Designing a minibinder against a Burkholderiales DUF6968 family protein

A tyrosine on a loop marked the binding site of this DUF6968 family protein, where helices ran alongside strands. All structures and binding effects below were computed, and none was measured.

Target sequence: MPRTALRRIIAKRTYDLAAESGTGSRPVTLAISEPQREPGSGSYRCFYRIAGLQYPVLRYAAGADAVQALLLATVNAASLLYTSDEWKQGRLTQHGSRNLDLPAISRVFGEAVPDKTLELVV

Starting binder (90 residues): MDKEQARAFLFFAMNIAEGAKSAAKSDPEEAKDVVREAAPDAEYLADRAGLTDEELEEAKERARQSMDPEEAELFIELIDLVLERREKRR

Each step was compared with the template, the best design up to that point. Substitutions always refer to the binder.

Step 1. G19L replaced a helix 1 glycine that grazed target A62 and L72. R48N replaced a helix 2 arginine that hydrogen-bonded to the target T83 backbone and formed a salt bridge with target D85. With both installed, the binder was predicted to be far inferior. No reliable complex emerged. Leucine may have crowded a tight spot, and asparagine could not keep the salt bridge.

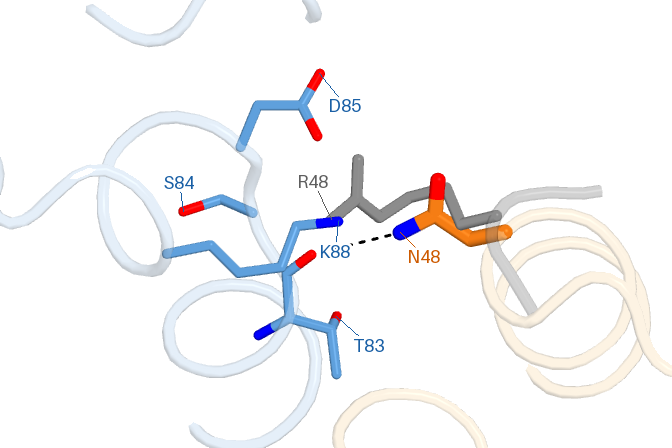
R48N beside target T83, D85 and K88, with the old side chain gray, the new one orange and target residues blue. Here and below, any dashes link polar atoms that lie close in one sampled model; some don't hold up in repeat predictions, and the text doesn't count them.

Step 2. A23L enlarged a helix 1 alanine that brushed target S43. The variant's predicted affinity decreased. Its placement became uncertain, perhaps because leucine needed more room than this spot offered.

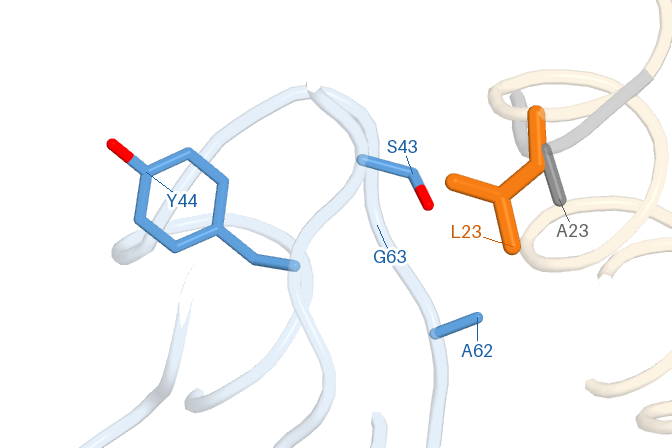
A23L overlaid on the template pose, near target S43, A62 and G63.

Step 3. N15D altered a helix 1 asparagine that touched target L72 and hydrogen-bonded to target N76. R48E reversed the charge facing target D85, and E57Q changed a helix 3 residue without steady contacts. The variant was expected to bind much worse. It could not be docked reliably, plausibly because one new acid faced an aspartate and another a leucine.

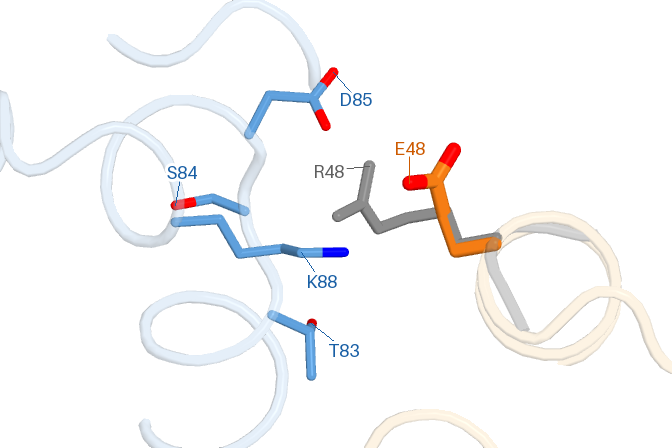
R48E overlaid on the template pose, near target D85 and K88.

Step 4. K3L and L10Q changed helix 1 residues lacking steady contacts. S22G removed a serine that touched target G63 and A64 and hydrogen-bonded to target Q68, while R48K changed the partner of target D85. The model expected binding to rise. Binder K48 kept the salt bridge and the bond to target T83, and was no longer close to the like charge of target K88. That may have helped, though credit could not be assigned. Binder G22 only skimmed the surface, and L3 and Q10 made no steady contact. This became the template.

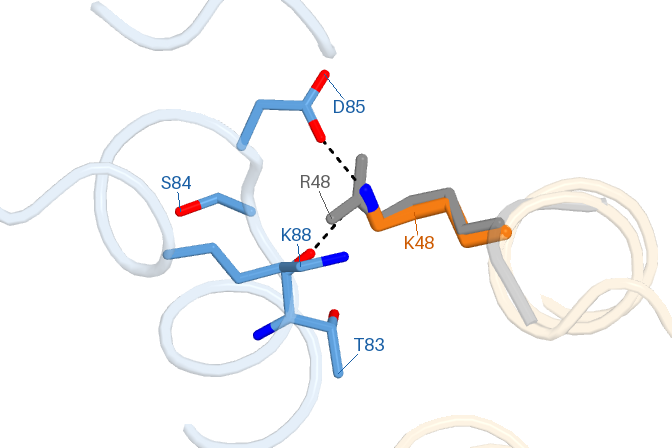
R48K beside target T83, D85 and K88.

Step 5. R7Q changed a helix 1 residue resting on target V108. In helix 2, E30V, Y44D and K48A replaced the partners of target R45, Y55 and D85, respectively. The binder's modelled grip loosened. The pose shifted, bringing binder Q7, Q10 and M14 against target L120 or V121. Binder V30 made only light contact, while D44 and A48 made no steady ones. Losing two salt bridges and an aromatic contact probably outweighed the gains.

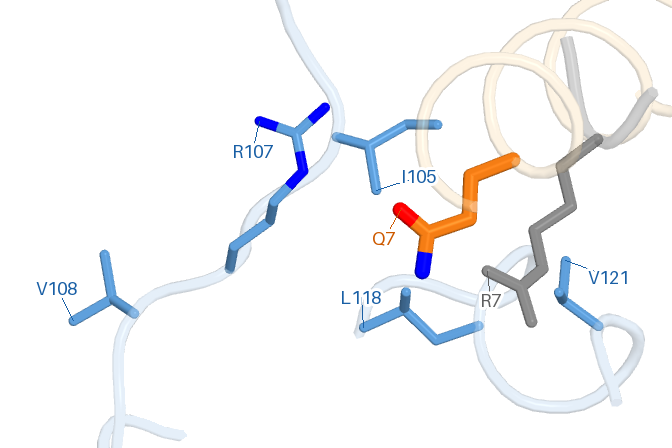
R7Q among target V108, L118 and V121.

Step 6. N15Y and E18D changed helix 1 residues that respectively lay against target L72 and grazed target Q68 and L72. The predicted consequence was greatly weakened binding. No dependable pose was found, and the tyrosine ring may have been too bulky to fit against the target helix.

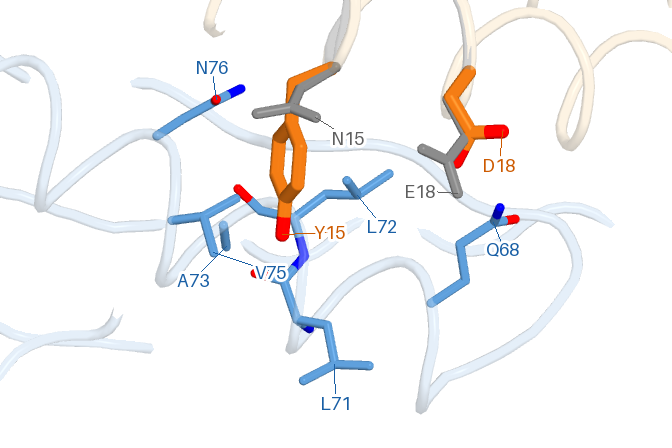
N15Y and E18D overlaid on the template pose, near target Q68, L72 and N76.

Step 7. A8S and F11Y added hydroxyls to helix 1, where the alanine had met target F109 and the phenylalanine target V75 and I105. K48L replaced the lysine paired with target D85. With these installed, the binder was predicted to be much poorer. Its position was unresolved. Polar groups on a greasy patch, the missing charge, or both could have been responsible.

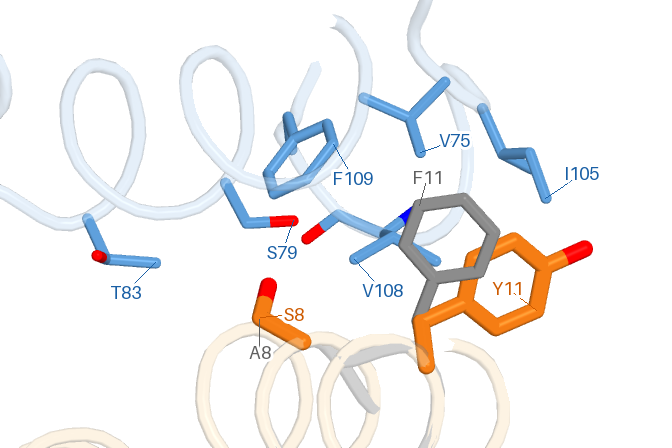
F11Y and A8S overlaid on the template pose, near target V75, I105 and F109.

Step 8. Q5K, R7E and G19D altered helix 1 residues touching target T83, touching target V108 and brushing target A62, G63 and L72, respectively. Predicted affinity decreased sharply, and no convincing complex formed. The lysine may have been repelled by target K88, while aspartate, like leucine earlier, may not have fitted at position 19.

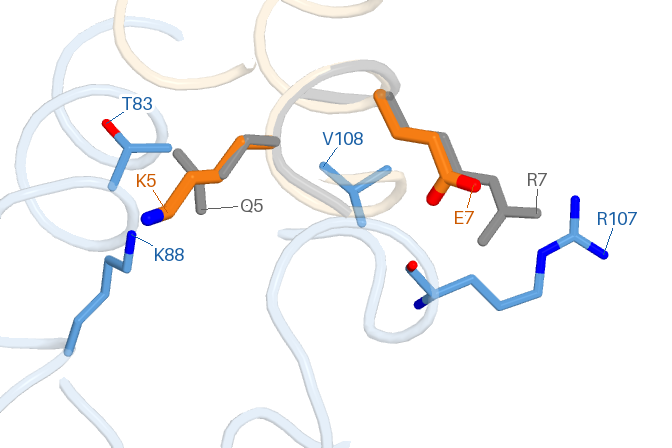
R7E and Q5K overlaid on the template pose, near target T83, K88 and V108.

Step 9. A8I enlarged the helix 1 alanine lying against target F109. The variant was expected to bind better. Isoleucine kept that contact and reached target S79 and Y82, apparently filling spare room with nonpolar surface. Binder Q5 and Q10 also gained hydrogen bonds, though binder E37 lost one. A8I joined the template.

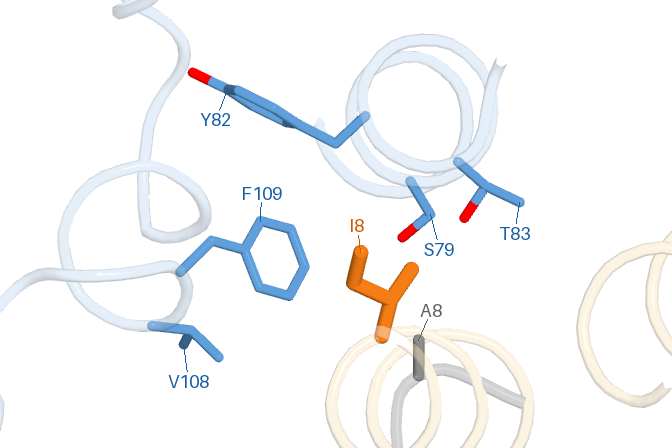
A8I among target S79, Y82 and F109.

Step 10. I16F enlarged a helix 1 residue grazing target N76, and E30A removed the acid paired with target R45. D27P and L51F changed loop residues touching target S41 and V121. The model expected binding to fall steeply. With no trustworthy pose, the lost salt bridge, added bulk and stiffened loop all remained possible causes.

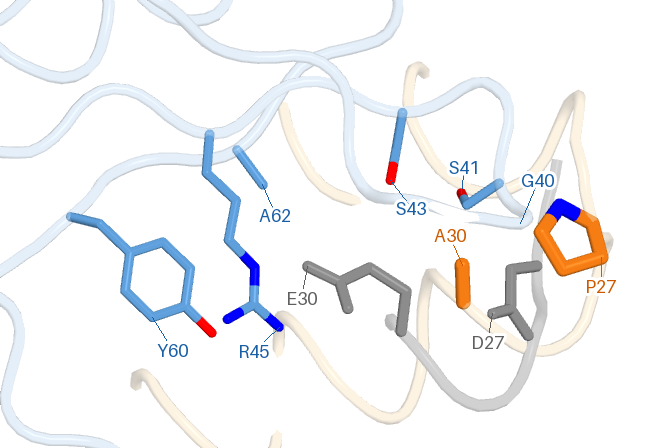
E30A and D27P near target S41, S43 and R45.

Step 11. I16P and E18A replaced helix 1 residues in light contact with target N76 and with target Q68 and L72, respectively. The predicted grip became far looser. The binder found no settled position, possibly because proline disrupted the middle of its main binding helix.

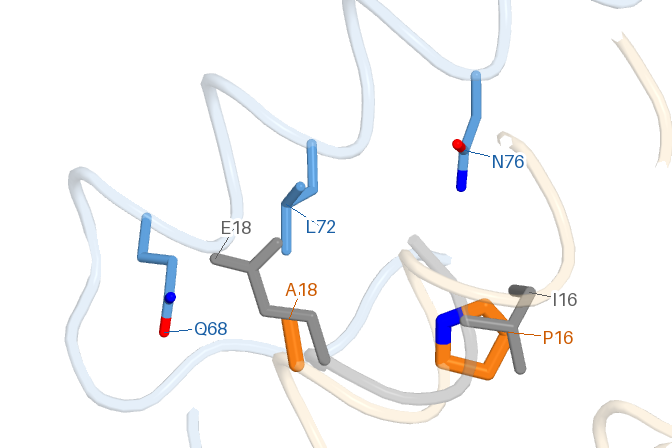
E18A and I16P near target Q68, L72 and N76.

Step 12. In helix 1, A6L changed a residue brushing target V121 and V122, N15W one against target L72 and V75, and G19I one skimming target A62, G63 and L72. D27Q altered the loop contact with target S41. The computed consequence was severely weakened binding, without a credible pose. Crowding seemed likely, since both tryptophan and isoleucine added bulk near target L72.

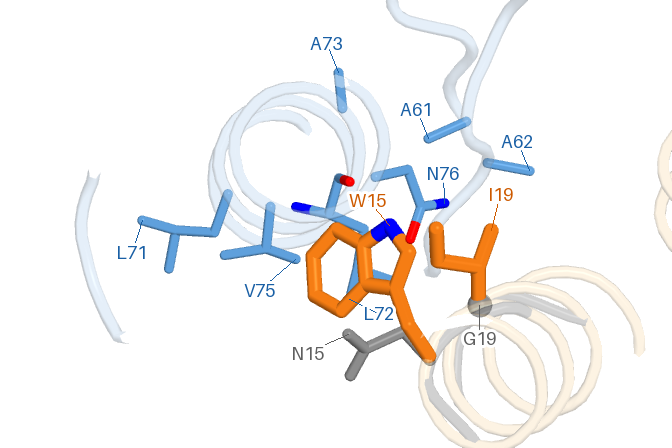
N15W and G19I overlaid on the template pose, near target A62, L72 and V75.

Step 13. P40I replaced a helix 2 proline that grazed target Y55, and E55Q changed a helix 3 residue without steady contacts. With both installed, the binder was predicted to be superior. Isoleucine lightly touched target Y55 and R59, and binder S26 and D27 gained hydrogen bonds to target S43 and S41. Removing proline may have steadied helix 2, although neither substitution was tested alone. Both entered the template.

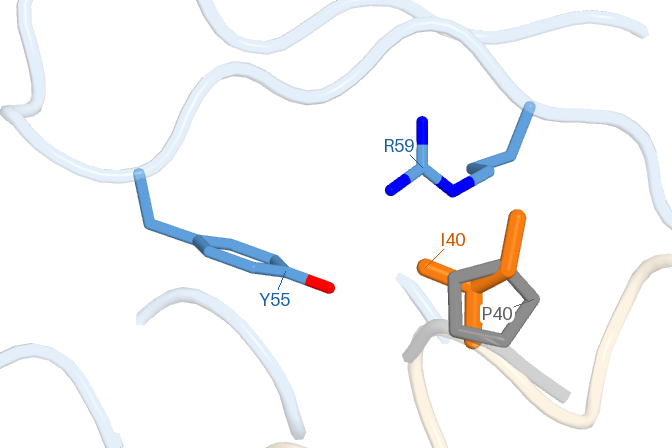
P40I beside target Y55 and R59.

Step 14. R7M replaced a helix 1 arginine that by then had no steady target contact. Predicted affinity was roughly maintained. Methionine only brushed target I105, apparently too little to matter, and the template was unchanged.

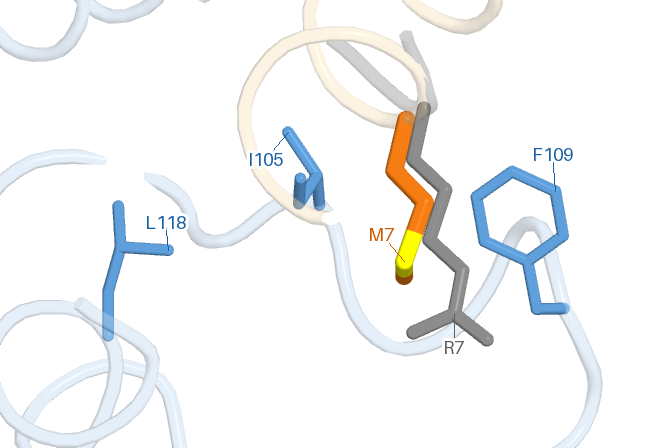
R7M near target I105, F109 and L118.

Step 15. Q5D replaced a helix 1 glutamine hydrogen-bonded to target T83 and the target Y82 backbone. R7M again replaced the unengaged arginine, and I16T shrank the residue grazing target N76. The variant was expected to bind better. Binder D5 traded those hydrogen bonds for a salt bridge with target K88, while binder M7 skimmed target L118 and binder T16 made no steady contact. Since R7M alone had been neutral, the salt bridge was a plausible cause, though I16T may have contributed. All three were carried forward.

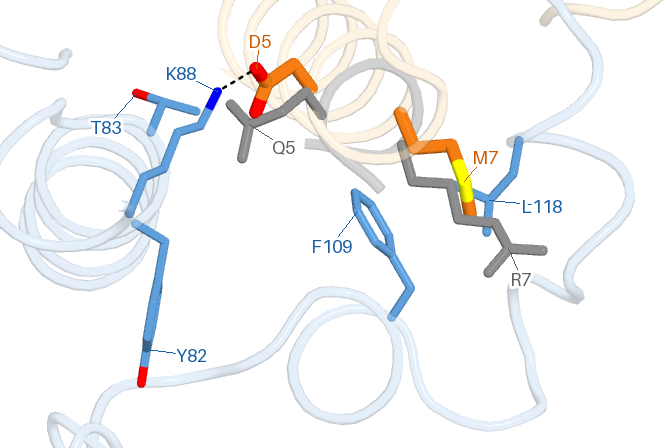
Q5D and R7M near target T83, K88 and L118.

Step 16. A59G trimmed a helix 3 alanine that brushed target L120. The model expected binding to hold. Glycine lightly touched target L120 and V121, suggesting that the methyl group had added little. The template stayed as it was.

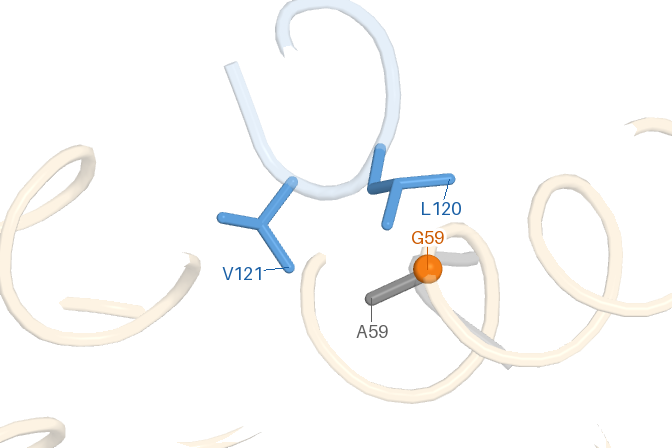
A59G beside target L120 and V121.

Step 17. D41Y replaced a helix 2 aspartate that hydrogen-bonded to target Y55, formed a salt bridge with target R59 and touched target L80. Y44M removed a ring lying against target Y55 and L80. The modelled grip loosened drastically, and no reliable arrangement remained. Together the substitutions probably dismantled the contacts around target Y55.

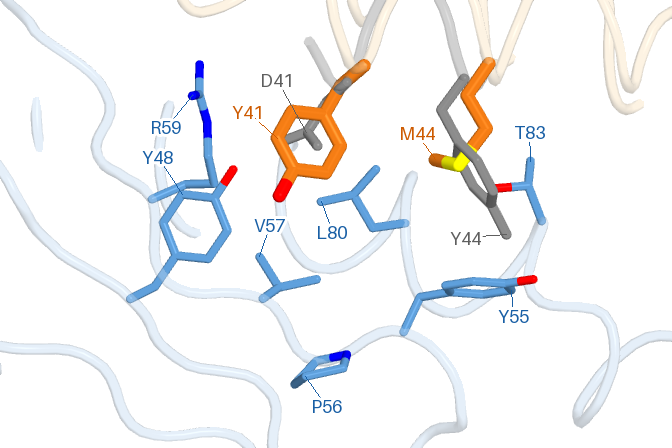
D41Y and Y44M near target Y55, R59 and L80.

The best design came from step 15 and carried K3L, Q5D, R7M, A8I, L10Q, I16T, S22G, P40I, R48K and E55Q. It was predicted to bind far better than the start, with a confidently modelled interface.

Final binder: MDLEDAMIFQFFAMNTAEGAKGAAKSDPEEAKDVVREAAIDAEYLADKAGLTDEQLEEAKERARQSMDPEEAELFIELIDLVLERREKRR

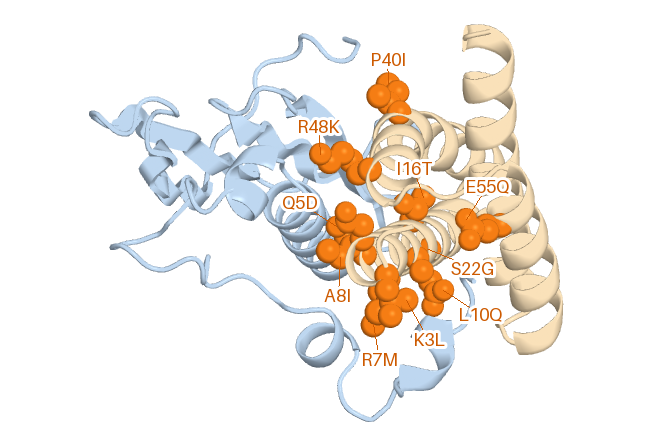
The final complex, with the target pale blue, the binder pale orange and side chains differing from the start as orange spheres.

The predictions favored a binder with nonpolar contacts flanked by complementary charges. Helix 1 did best with isoleucine at 8 against target S79 and T83, the only gain traced to a single substitution. It kept F11 against target I105 and N15 against target L72, while binder Q10 and M14 met the target's tail around L120. In helix 2, binder Y44 and L45 covered target L80. Acids at binder 5, 30 and 41 paired with target K88, R45 and R59, and lysine at 48 paired with target D85.

The predictions disfavored leucine at binder 23, larger residues at 19, aromatics or aspartate at 15, and proline within the binding helices. They also disfavored losing the positive charge at 48, the acids at 30 and 41, or the ring at 44. Apart from A23L, these warnings rested on combined substitutions and remained inferences.